A tryptophan lies in a loop of the target, a SecC motif-containing protein from Aeromonadaceae, among tyrosines, a phenylalanine and aliphatic side chains. The binder that addresses this site is a nanobody of 124 residues.

Target sequence: MQCHCDSKQPFPDCCQPFLEGRLEAPDPLTLMRSRYSAYCTGAGEYLVHTWHPDTLEKLDAATLRESGLSTEWLGLNIVFSRGTPADTEGEVEFKVRYREHDRVVLLHERSRFVRFEGRWVYHSGLHNPPKTGPNQPCPCHSGKKYKHCCNRR

Starting nanobody: QVQLVESGGGSVQAGGSLRLSCAASGSTSSLKVMAWFRQAPGKGREGVAVISYGTKYADAVKGRFTISQDNAKNTLYLQMNSLKPEDTAMYYCAAAKNLGLGGHSLIDGLFAYWGQGTQVTVSS

Computed backbone of the complex, before any changes:
Amino acid sequence: MQCHCDSKQPFPDCCQPFLEGRLEAPDPLTLMRSRYSAYCTGAGEYLVHTWHPDTLEKLDAATLRESGLSTEWLGLNIVFSRGTPADTEGEVEFKVRYREHDRVVLLHERSRFVRFEGRWVYHSGLHNPPKTGPNQPCPCHSGKKYKHCCNRR
Amino acid sequence: QVQLVESGGGSVQAGGSLRLSCAASGSTSSLKVMAWFRQAPGKGREGVAVISYGTKYADAVKGRFTISQDNAKNTLYLQMNSLKPEDTAMYYCAAAKNLGLGGHSLIDGLFAYWGQGTQVTVSS
């Protein structure tokens, strides 16, 4: 089975080890991919575990499972990511599509990730973030223009 | 803190219309999802409509109710047309700050902030 996160790898070789607790995500990009797969599979405990307690509020695993399994997810597209295993903060900007009745809804978010007690967790997100122009510096901090880096194609 | 106050409820004959309002105050700039729920006597609370990245409606109200918001006034609306006796319920405004990917769902456990409700009564 191909992984939900659009890595083009089999699920057992991609997100499944993280969802099963056998591996910890080493960076924000891997965490975002695994959290998307968790929504697709209803892995609510993984979502709670990888959520900063200050922003989790009243959410629990059963509610997150119900929300994920009741949604027809159509895919994840990573716009850019920032954060290495040595960093303590990072970001992932992504687009997720899901079906609502007869239409496709686009979820565009720039999510903040931080270290909490030694692990990467999701903290919060900015909806519909400002678009990066093709000639502006790439937000991944490569030093290249966006059109020649994360927006190539 | 966030406070939510509903208004616009009342009594109406079947086929009539009402418009509910929910004024949000306090730390409202971080609210990402707003919704309407309702609870009829002796029934569980059920989702009616939610607005965030898009809108979603319960099947029982689709085509008759419209959720909208005015960000400049921090106000959520529910336009209710073609009302039926089955729409009789206490209507609650709800909101959440943290979204994850589930912020579009009509699941009451997703919402941290709730109003006290406004009564809608539809007579036959």

Residues are numbered sequentially along each chain, without an antibody numbering scheme. Every structure here comes from a model, and every effect on binding is calculated from those structures rather than measured.

At the outset, the nanobody's CDR3 loop reaches the target's Trp73 and its neighbors, while CDR2 lies near the target's Glu100, Leu107 and His127. Each design is made from the running best and compared with it.

What does K56R do to the binder's Lys56, a CDR2 residue resting against the target's Glu100? Predicted binding stays about the same. Arginine meets the same glutamate, so either long, positive side chain seems to serve. The starting design remains the running best.

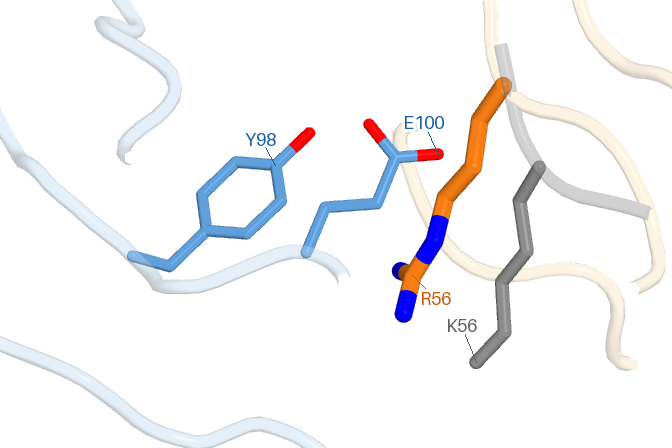
K56R beside the target's Tyr98 and Glu100, with the old side chain gray, the new one orange and target residues blue. The close-ups each come from a single predicted structure, whose polar contacts are dashed; only those that persist from model to model count as bonds in the text.

What about N98S in CDR3, where the binder's Asn98 touches the target's Trp51 and Thr55 and hydrogen-bonds to the backbone of Thr55 and Leu56? This design is predicted to bind more tightly and becomes the running best. Serine only grazes the target, and a CDR2 hydrogen bond to the target's Arg103 goes, but the binder's Tyr113 now lies against the target's Glu57. A smaller side chain may let the loop settle better.

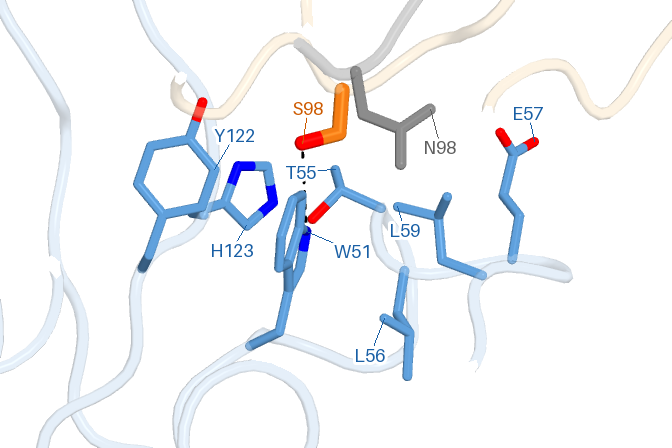
N98S with the target's Trp51, Thr55, Leu56 and Glu57.

How does K97R/S105G/I107V/G109N fare? In the binder's CDR3, Lys97 forms a salt bridge with the target's Glu57, Ser105 hydrogen-bonds to Ser67, Ile107 leans on Glu66 and Ser67, and Gly109 skims Leu59 and Thr63. The calculation strongly disfavors the combination. Arginine keeps the salt bridge, but the new glycine and valine make no lasting contact, and the binder's Leu110 leaves the target's Leu59 and Ser67. A looser hold on that helix may be responsible, though no single change can be blamed.

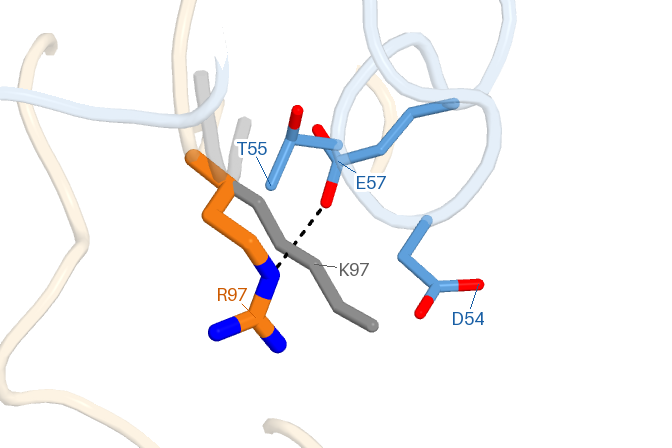
K97R with the target's Asp54, Thr55 and Glu57.

What happens with K97R/S98P/L101M/G109N? Besides the binder's salt-bridging Lys97 and lightly engaged Ser98 and Gly109, this alters its Leu101, which nestles among the target's Tyr36, Tyr39, Trp73, Phe94 and Val96. The design is far less likely to bind, by the model, which cannot place it reliably. Proline or the loss of glycine might distort CDR3, but there are no dependable contacts to check.

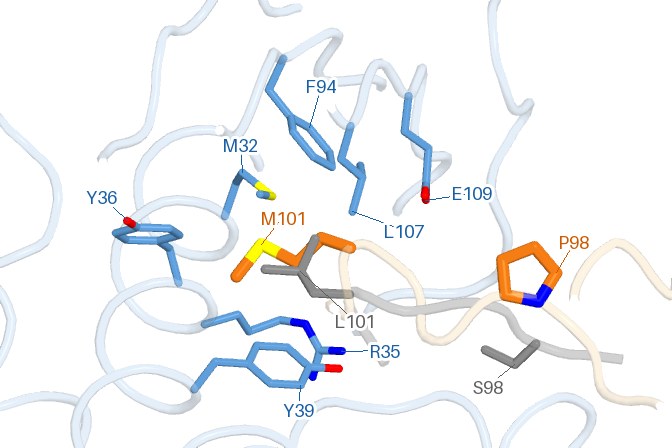
L101M and S98P with the target's Met32, Tyr36, Tyr39 and Phe94.

And Y53W/D59E/A96V/L101Y? The binder's Tyr53 in CDR2 lies against the target's Leu107 and His127, its Asp59 hydrogen-bonds to His101, its Ala96 brushes Glu57, and its Leu101 fills the aromatic pocket. These changes are predicted to impair binding severely. Tryptophan adds contact with the target's Tyr98, but glutamate loses the hydrogen bond, and the new tyrosine keeps only Tyr39 of the pocket. Its rigid, polar-tipped ring may fit poorly, although it is not tested alone.

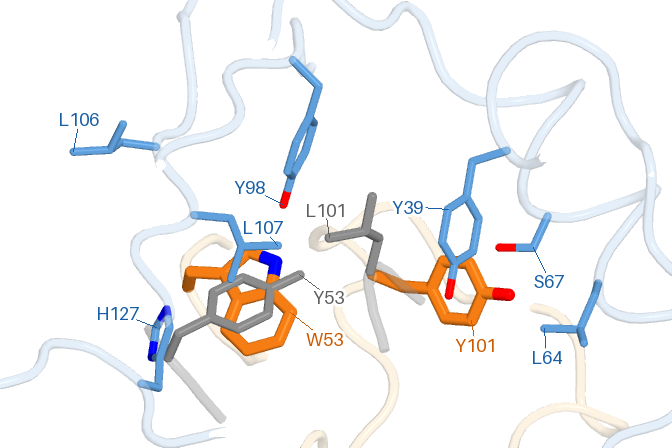
L101Y and Y53W with the target's Tyr39, Tyr98, Leu107 and His127.

What if Y53Q takes away the binder's ring beside the target's Leu107 and His127? The model sees little difference, and the running best stands. Glutamine keeps both neighbors and hydrogen-bonds to the target's His127 and His108 backbone, while the binder's Ala112 and Tyr113 ease off the target's Glu57. Polar bonds can apparently stand in for a ring here.

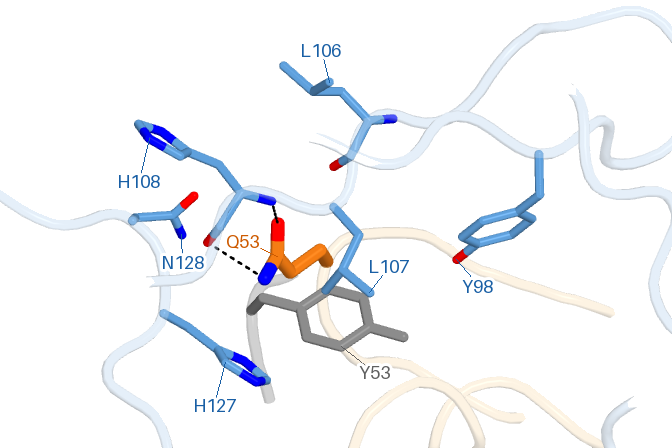
Y53Q with the target's Leu107, His108 and His127.

Where does Y53K/L99A/H104Y/Y113F lead? Along with Tyr53, it replaces the binder's Leu99, which has no stable partner, His104, which hydrogen-bonds to the target's Thr71 and touches Trp73 and Tyr98, and Tyr113, which hydrogen-bonds to Glu57. Much weaker binding is predicted. The nanobody shifts, and all the new side chains make only glancing contact. Phenylalanine lacks the hydroxyl that could bond to the target's Glu57, one of several plausible costs.

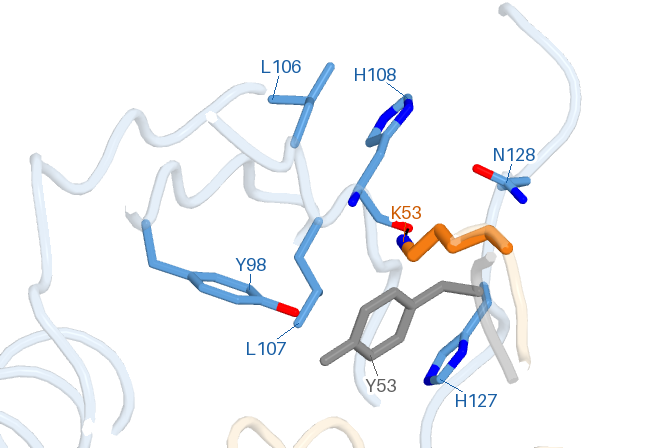
Y53K with the target's Leu106, Leu107, His127 and Asn128.

What does H104I do alone, putting an aliphatic side chain where the binder's histidine meets the target's Thr71, Trp73 and Tyr98? It is expected to hurt. Isoleucine just brushes the target's Tyr98 and Glu100, and the binder's Ser105 loses its bond to Ser67. Histidine's compact, polar ring may suit this stretch of loop better.

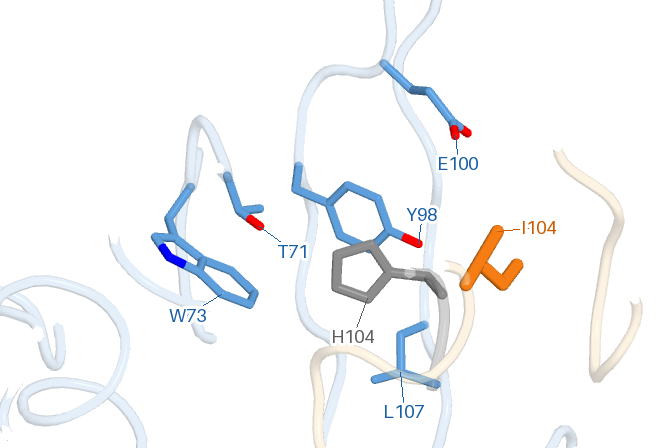
H104I with the target's Thr71, Trp73, Tyr98 and Glu100.

How does the model respond to S52K, at a binder CDR2 serine that hardly reaches the target's His127? Its prediction is essentially unchanged, and serine stays. Lysine only skims the target's Tyr98, suggesting a peripheral position. The binder's His104 also loses its contacts without evident cost, so those alone may not explain why replacing it hurts.

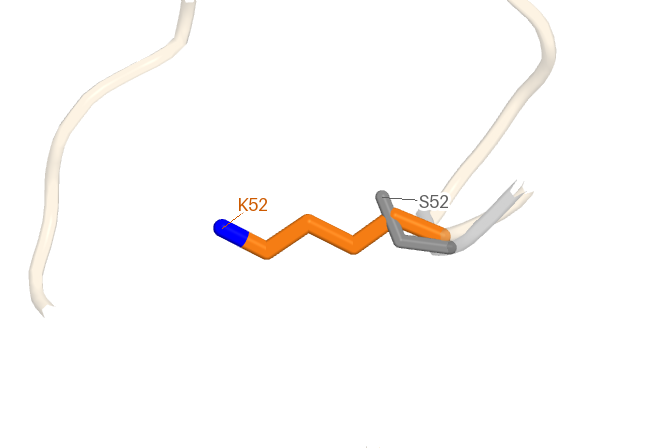
S52K, with the old binder laid onto the new pose and no target residue near enough to draw.

What comes of Y53W by itself, enlarging the binder's ring against the target's Leu107 and His127? The calculation has no clear preference, so tyrosine is kept. Tryptophan holds both contacts and adds the target's Tyr98, while the binder's His104 trades Thr71 and Trp73 for a hydrogen bond to that tyrosine. The earlier setback involving Y53W therefore probably depended on its companions.

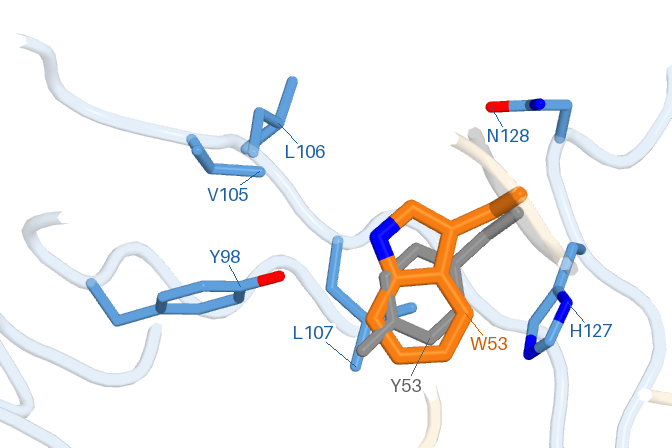
Y53W with the target's Tyr98, Leu107 and His127.

What about a larger ring, H104W, for the binder's histidine beside the target's Thr71, Trp73 and Tyr98? The design is predicted to bind more weakly. Tryptophan makes only faint contact with the target's Tyr98, and the binder's Ser105 and Tyr113 lose their bonds to the target's Ser67 and Glu57. As with isoleucine, the disturbance seems to spread along CDR3.

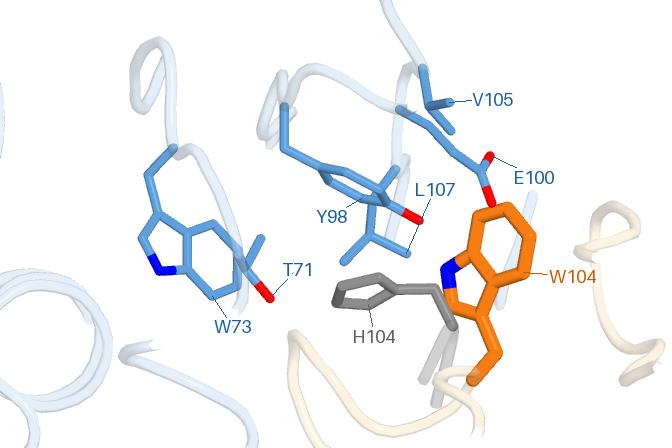
H104W with the target's Thr71, Trp73 and Tyr98.

How does A96K/L101M/I107P/G109N turn out? It changes the binder's pocket leucine, its Ile107 against the target's Glu66 and Ser67, and its lightly touching Ala96 and Gly109. The model finds binding far less likely and settles on no trustworthy arrangement. Again a proline enters CDR3 as a glycine leaves, which could strain the backbone, but the effects cannot be separated.

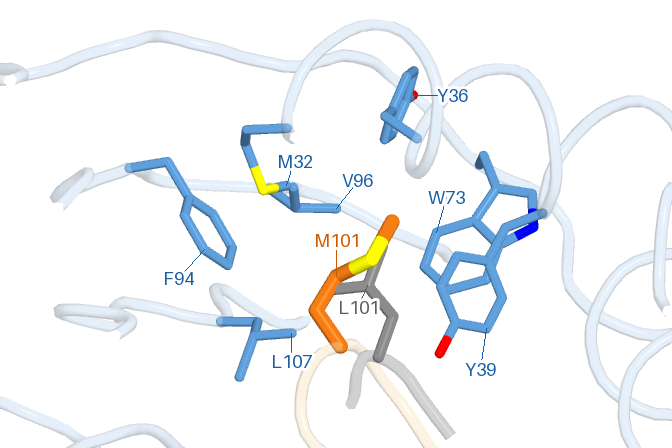
L101M with the target's Met32, Tyr36, Tyr39, Trp73 and Phe94.

And K97R/S98N/H104I/I107P? This restores the binder's original asparagine at the lightly engaged position 98 and replaces its partners for the target's Glu57, Trp73 and Glu66. The set is expected to hurt greatly, and no reliable complex emerges. Asn98 and Ile104 have each fared worse than the residues they replace here, and proline may add to the cost.

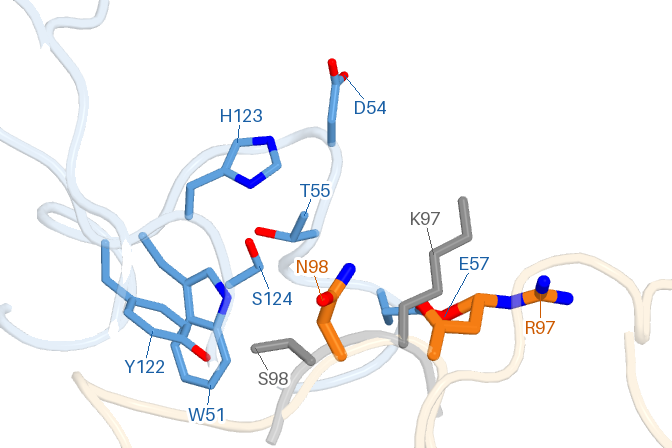
S98N and K97R with the target's Trp51, Asp54, Thr55 and Glu57.

What follows from Y57Q, where the binder's CDR2 tyrosine merely grazes the target's Glu100? Predicted binding hardly moves, and the change is not kept. Glutamine finds no lasting partner, so this position probably contributes little.

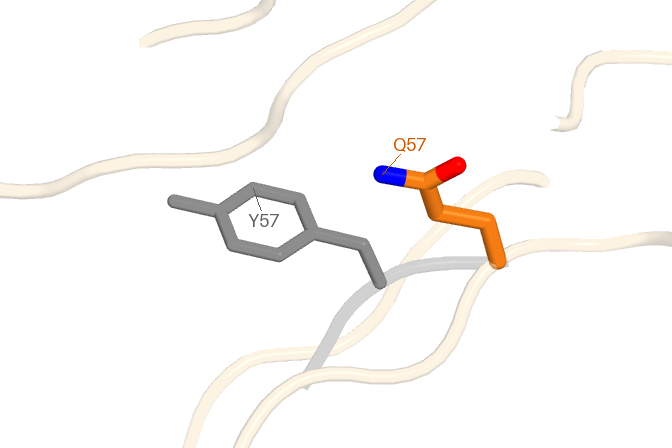
Y57Q, with no target residue near enough to draw.

What is the effect of L101Q/G109I/L110Q/Y113F? The binder's Leu101 occupies the pocket, Gly109 and Leu110 face the target's Leu59 and Thr63, and Tyr113 bonds to Glu57. The calculation disfavors this design heavily and gives it no dependable placement. Polar glutamines probably suit the leucines' largely hydrophobic surroundings poorly, though the other changes may matter too.

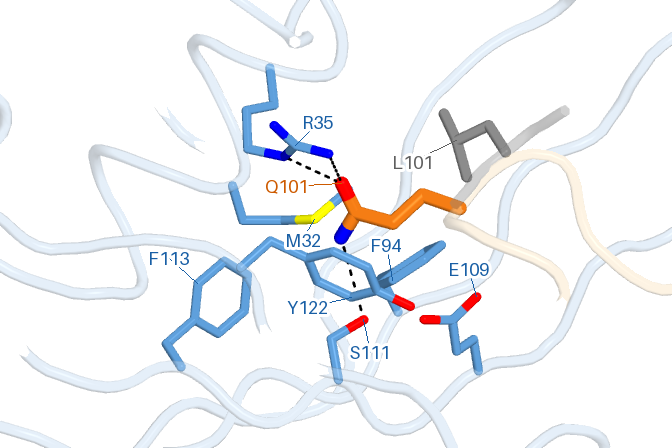
L101Q with the target's Met32, Arg35, Phe94 and Glu109.

What does G100V bring to the binder's CDR3, where glycine lightly touches the target's Tyr39, Trp51, Glu109 and Tyr122? The design is about as likely to bind, by the model, and glycine stays. Valine settles against the target's Leu59 and Leu64, and the binder's Ser98 gains hydrogen bonds, but its His104 loses its contacts. These shifts may offset each other.

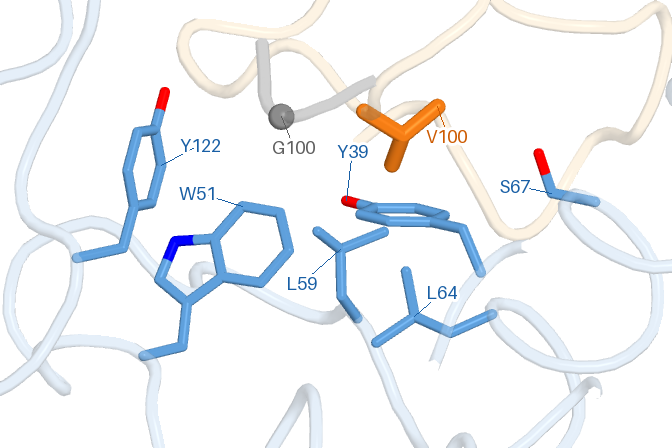
G100V with the target's Tyr39, Trp51, Leu59 and Leu64.

How does K32N/G54A/L101M/S105M compare? The binder's Lys32 in CDR1 skims the target's Gly125, its Gly54 has no regular partner, its Leu101 fills the pocket, and its Ser105 bonds to Ser67. This design is predicted to bind much more tightly and becomes the running best.

The nanobody shifts. Its Asn32 hydrogen-bonds to the target's Gly125 backbone and touches His127, and its Tyr53 bonds to Tyr98. Its Met101 keeps most of the pocket, exchanging the target's Val96 for Met32 and Leu107. The binder's Ala54 just reaches the target's Val105, while its His104 and Met105 disengage. Flexible methionine may fit the pocket well, but L101M also appears in two strongly disfavored designs, so the credit belongs to the set.

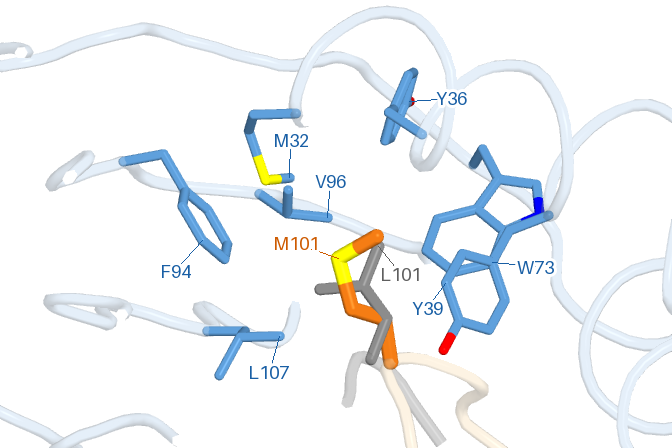
L101M with the target's Met32, Tyr36, Tyr39, Trp73, Phe94 and Leu107.

That design is the overall best, strongly favored over the start and with a confidently modelled interface. It carries K32N/G54A/N98S/L101M/S105M.

Final nanobody: QVQLVESGGGSVQAGGSLRLSCAASGSTSSLNVMAWFRQAPGKGREGVAVISYATKYADAVKGRFTISQDNAKNTLYLQMNSLKPEDTAMYYCAAAKSLGMGGHMLIDGLFAYWGQGTQVTVSS

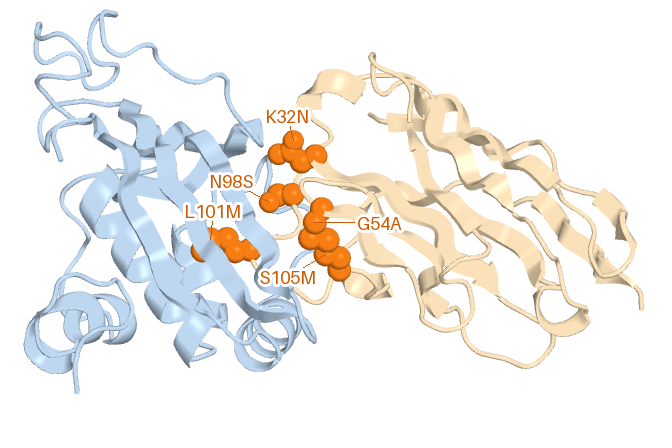
The final complex, with the target pale blue, the binder pale orange and side chains that differ from the start as orange spheres.

For this target, the predictions favor a flexible hydrophobic side chain, methionine or leucine, at binder position 101, in the pocket lined by the target's Tyr36, Tyr39, Trp73 and Phe94. Around the target's Glu57 they favor the binder's Lys97 and hydrogen-bonding Tyr113, with a small serine at 98. The target's His127 is met by the binder's Asn32 and Tyr53, and glutamine or tryptophan is also tolerated at 53. A positive side chain at binder position 56 complements the target's Glu100, and the binder's Leu110 rests on Thr63.

The predictions argue against isoleucine or tryptophan in place of the binder's His104, even though it ends without close contacts. Tyrosine or glutamine at binder position 101, prolines in CDR3 and replacements of its Gly109 also look risky, but each appears only alongside other changes.